Side-chain changes in a minibinder against a Prevotella RHS repeat protein

The target was an RHS repeat-associated core domain-containing protein from Prevotella, possibly just one domain of it. Its sequence: MKKNQSQVQGKETTLGERPIRIYIYEALNRLIHATGKAKNASYDMAMTFGRMSEPLTKVQKVDSTTTAKSYNFAYKYEDSNHPTAPTQIGHDHYTYDANGNPTLVTNDSANTTREMYWDEDNRLMALSDNAS

The site was a stretch of beta strands and their connecting loops. The 66-residue binder paired its N-terminal backbone with one target strand and laid its third helix across the neighbouring surface. The starting design: SIYLFGDIYNMTEKEVEKKAEKIWEGFGVGMSKEDFVEKVKQVAALKNSKNAAKFKWLAIEISQQR

All structures and binding effects here were computed, not measured. Each mutant was built on and compared with the template, meaning the best design at that point.

The Tyr9Arg/Gln64Ile mutant was predicted to bind far less tightly than the start. Binder Tyr9 had rested against target Arg123 and hydrogen-bonded to the backbone of target Leu124, while binder Gln64 only grazed the surface. The mutant could not be placed reliably, so neither change could be singled out.

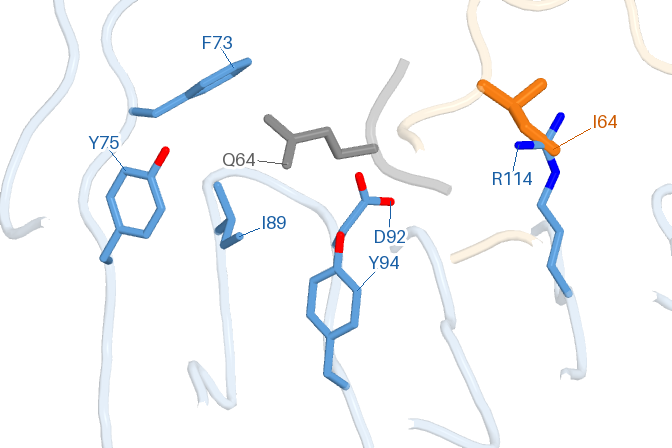
Gln64Ile overlaid on the earlier pose near target Phe73, Tyr75 and Tyr94, with the old side chain gray, the new one orange and target residues blue. Here and below, any dashes link polar atoms that lie close in one sampled model; a bond that most other predictions lack is treated as absent in the text.

With Tyr9Arg/Arg66Pro, binding was expected to fall sharply, again without a dependable pose. Binder Arg66 had held no steady contact, so suspicion fell on the shared Tyr9Arg, though proline could also have contributed.

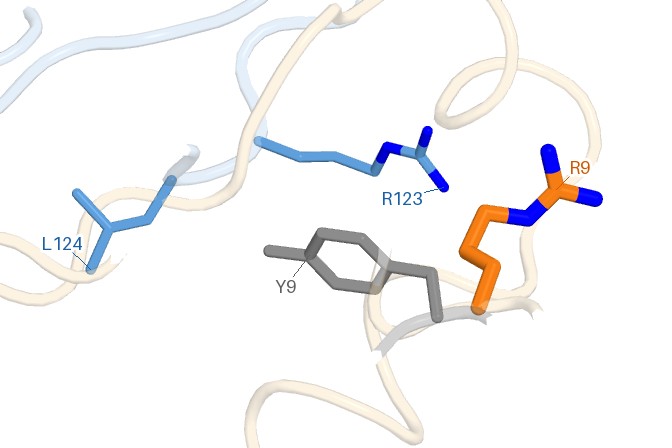
Tyr9Arg overlaid on the earlier pose beside target Arg123 and Leu124.

Lys56Asn looked like a downgrade in silico. The lysine had lain along the target's Gly100–Asn101–Pro102 loop and hydrogen-bonded to Asn101. Asparagine touched Pro102 and bonded to the Gly100 backbone but lost Asn101, probably because it was too short to follow the loop.

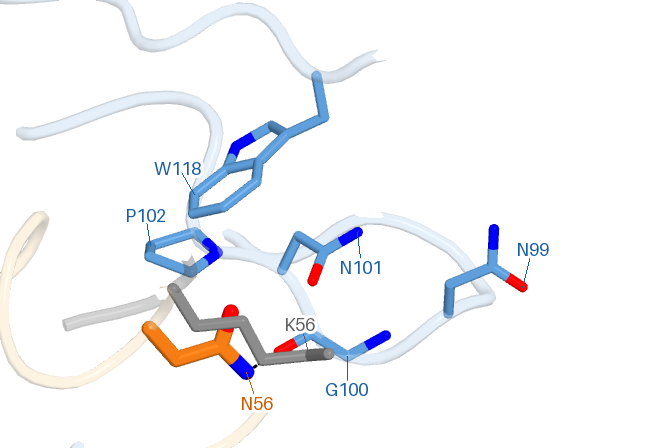
Lys56Asn beside target Gly100, Asn101 and Pro102.

For Phe55Ser/Arg66Gln, predicted affinity increased, and this became the template. Serine gave up the phenylalanine's packing against target Trp118 and Arg123. However, the previously idle position 66 now met target Phe73 and hydrogen-bonded to target Asp92 and the backbones of Ile89 and His91. That anchoring of the tail may have driven the gain, but neither change was tested alone.

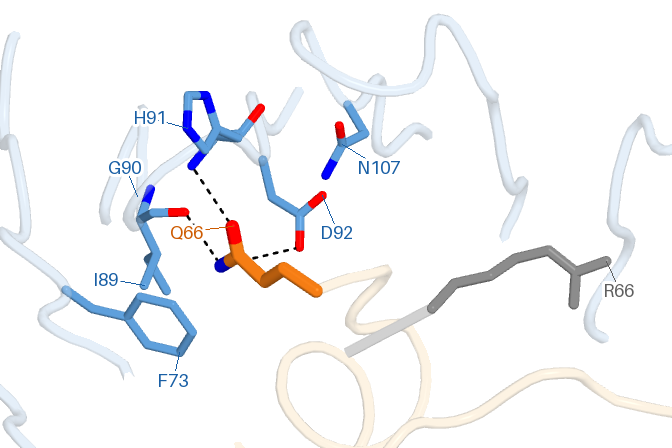
Arg66Gln near target Phe73, Ile89, His91 and Asp92, with the old binder overlaid on the new pose.

Phe5Met/Lys56Ala was computed to be strongly affinity-reducing. Methionine kept the backbone pairing with target Met125 and the surrounding packing, whereas alanine lost hold of the target's Gly100–Pro102 loop. The truncation seemed the likelier cause, consistent with Lys56Asn.

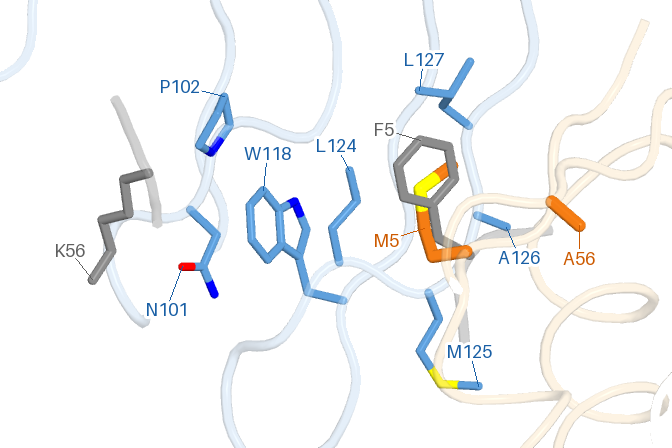
Phe5Met/Lys56Ala with target Asn101, Pro102, Leu124 and Met125.

Phe5Tyr/Trp57Asn was modelled as binding much more weakly than the template. Binder Phe5 had sat against target Leu124, Met125 and Leu127, and binder Trp57 against target Pro55, Tyr75 and Pro86. Adding polarity at two greasy patches was plausibly costly, but no trustworthy pose emerged to show how.

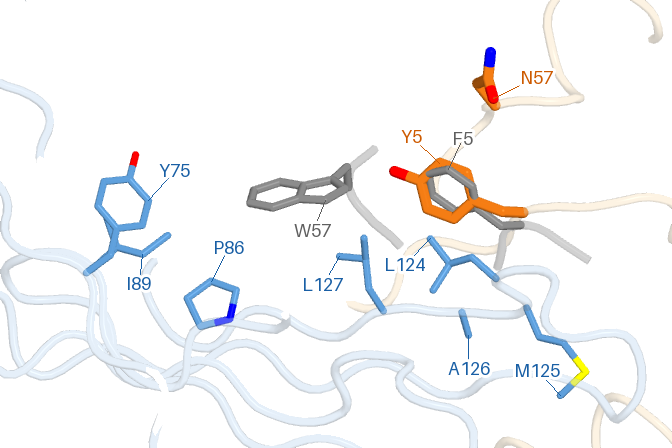
Phe5Tyr/Trp57Asn with target Tyr75, Pro86, Leu124 and Leu127.

Binding was expected to drop steeply with Ile60Lys. Isoleucine had nestled among target Pro86, Tyr94 and Pro102. The mutant had no reliable placement, perhaps because burying a charge among those rings cost too much.

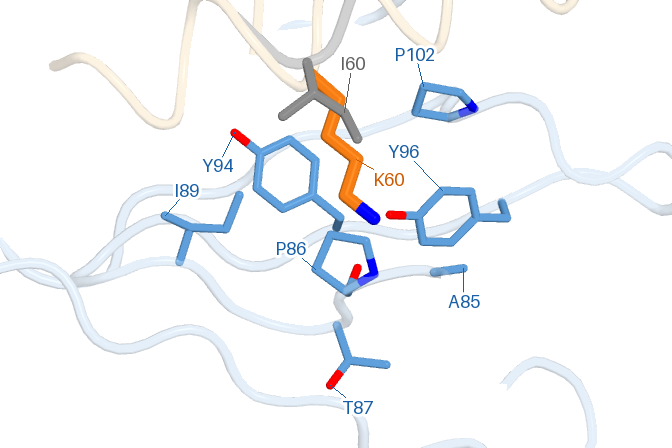
Ile60Lys overlaid on the earlier pose among target Pro86, Tyr94 and Pro102.

Trp57Met came out of the modelling as a downgrade. The indole had spanned target Pro55, Tyr75 and Pro86, while methionine made no lasting contact. Hydrophobicity alone apparently could not replace a broad, flat ring.

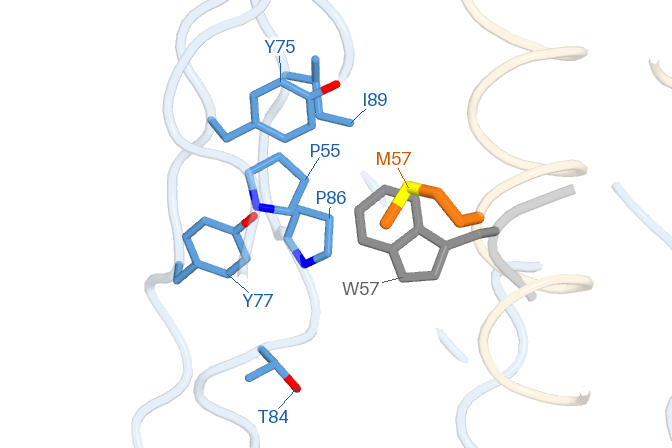
Trp57Met near target Pro55, Tyr75 and Pro86.

The predicted affinity of Ile60Val decreased. Valine, one carbon smaller, still reached target Tyr94 and Pro102 but no longer Pro86, suggesting an underfilled pocket.

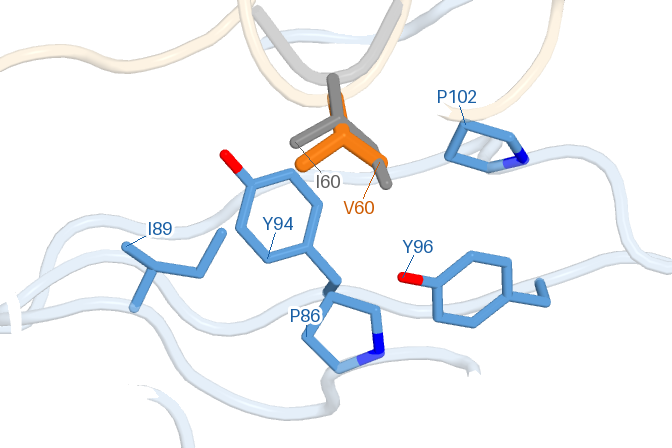
Ile60Val among target Pro86, Tyr94 and Pro102.

Tyr9Arg alone was classed computationally as affinity-reducing. Arginine lost the tyrosine's packing and hydrogen bond with target Leu124 and put a positive charge next to target Arg123. Both effects may also have burdened the earlier pairs containing this change.

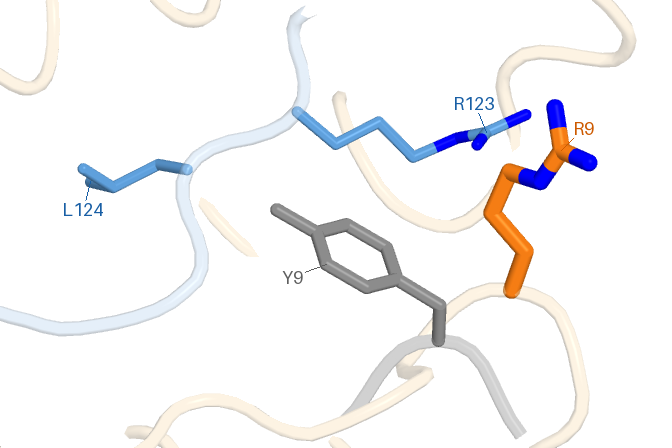
Tyr9Arg beside target Arg123 and Leu124.

Tyr9Phe/Gln65Asn was predicted to bind far less tightly. Phenylalanine stayed against target Arg123 but, lacking the hydroxyl, lost the bond to the Leu124 backbone. The shorter asparagine dropped the glutamine's hydrogen bonds with target Val105, Asn107 and Thr112. Both changes removed polar links, so their shares of the loss were unclear.

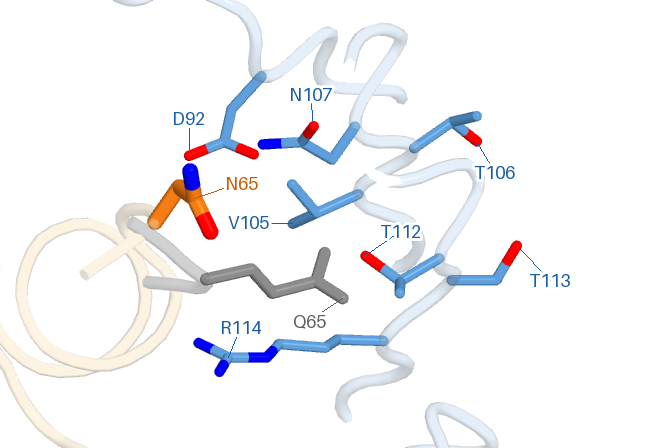
Gln65Asn near target Asp92, Val105, Asn107 and Thr112.

With Val43Leu/Lys56Arg, binding was expected to increase, and both changes entered the template. Leucine settled against target Leu124, which valine had only brushed. Arginine kept the lysine's loop packing and added hydrogen bonds to target Asn101 and the backbones of Asn99 and Gly100, as suits a guanidinium group with several donors. Either change, or both, could have helped.

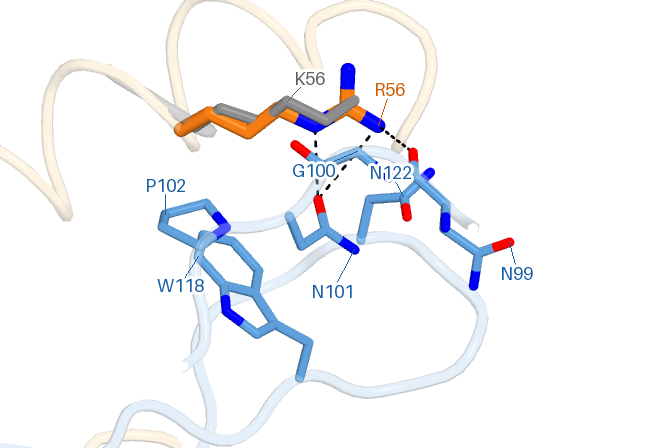
Lys56Arg beside target Asn99, Gly100, Asn101 and Pro102.

Gly30Ile looked like an upgrade in silico and was carried forward. Glycine in this binder loop had scarcely reached target Lys69. Isoleucine leaned on that residue and on target Tyr71 and Phe73, probably gaining by covering more aromatic surface.

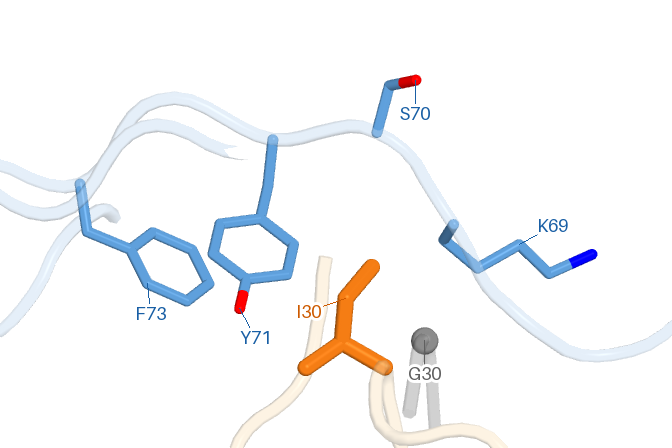
Gly30Ile near target Lys69, Tyr71 and Phe73.

The Ile60Ala mutant was modelled as binding far less tightly than the template. Alanine still touched target Tyr94 and hydrogen-bonded to it through the binder backbone, but lost the isoleucine's packing against target Pro86 and Pro102. Together with Ile60Val, this suggested that the emptier the pocket was left, the greater the cost.

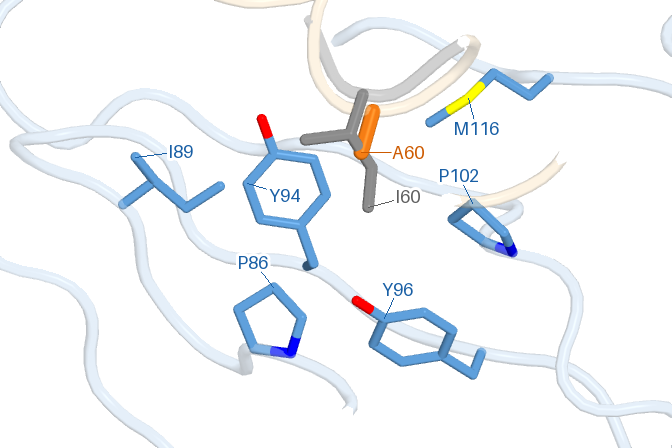
Ile60Ala among target Pro86, Tyr94 and Pro102.

Predicted affinity was roughly maintained with Lys33Asn, which was not kept. A glancing contact with target Thr67 became a hydrogen bond from the binder backbone, and binder Glu34 gained a salt bridge to target Arg21. The contacts did not explain why these additions brought no benefit.

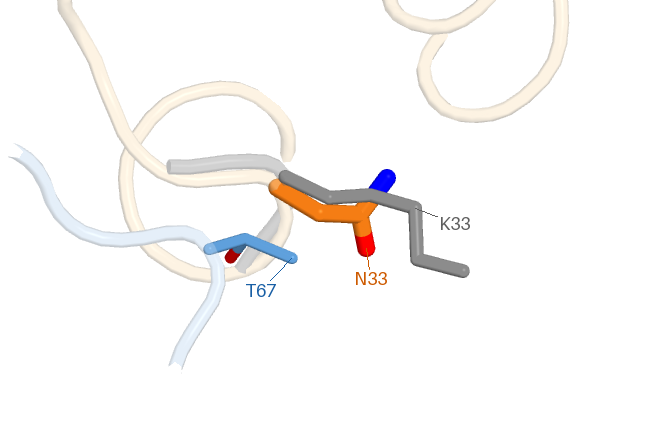
Lys33Asn beside target Thr67.

Gln64Arg/Gln65Trp was computed to be affinity-reducing. Arginine kept position 64 against target Phe73. Tryptophan touched much more of the target than glutamine had, but lost the hydrogen bond to target Thr112, and binder Phe27 and Ala59 each shed some packing. The added bulk may have disturbed the fit elsewhere.

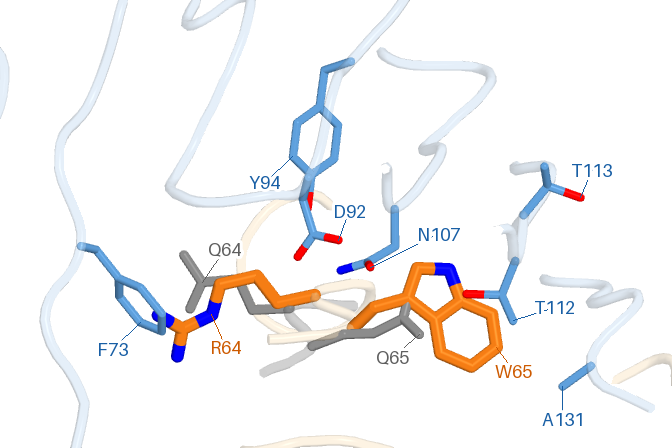
Gln64Arg/Gln65Trp near target Phe73, Asp92, Asn107 and Thr112.

Ser63Tyr/Gln65Tyr was predicted to bind less tightly than the template. Binder Tyr63 exchanged a backbone hydrogen bond to target Arg114 for packing against Arg114, Met116 and Leu127. Binder Tyr65 left the glutamine's partners around target Asp92 and Thr112 for target Lys58, Tyr71 and Phe73. Binder Phe27 also lost contacts, which suggested crowding.

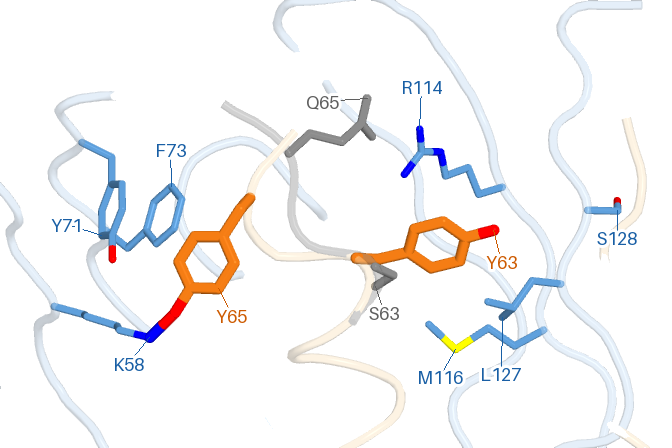
Ser63Tyr/Gln65Tyr near target Lys58, Tyr71, Phe73 and Arg114, with the old binder overlaid on the new pose.

The best design overall was Gly30Ile/Val43Leu/Phe55Ser/Lys56Arg/Arg66Gln, predicted to bind far better than the start. Its sequence: SIYLFGDIYNMTEKEVEKKAEKIWEGFGVIMSKEDFVEKVKQLAALKNSKNAAKSRWLAIEISQQQ

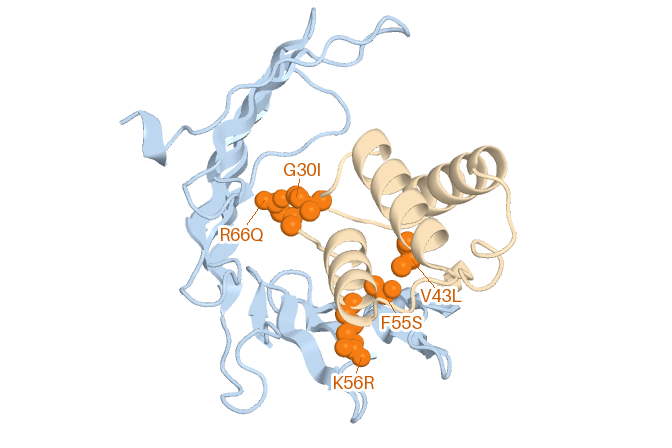
The final complex, with the target pale blue, the binder pale orange and side chains that differ from the start as orange spheres.

The predictions favored a binder that paired its N-terminal backbone with target Met125, Leu127 and Asp129 and supplied well-fitted hydrophobic side chains. On the binder, that meant isoleucine at 60, tryptophan at 57 and isoleucine at 30, with Phe5 and Leu43 covering target Leu124. The favored polar contacts came from tyrosine at 9, a long hydrogen-bond donor such as arginine at 56, and glutamines at 65 and 66, although the evidence for the arginine and both glutamines came only from paired changes. The predictions disfavored a positive charge at 9 or 60, smaller side chains at 56, 57 or 60, and pairs of bulky replacements across 63 to 65, even when they touched more of the target.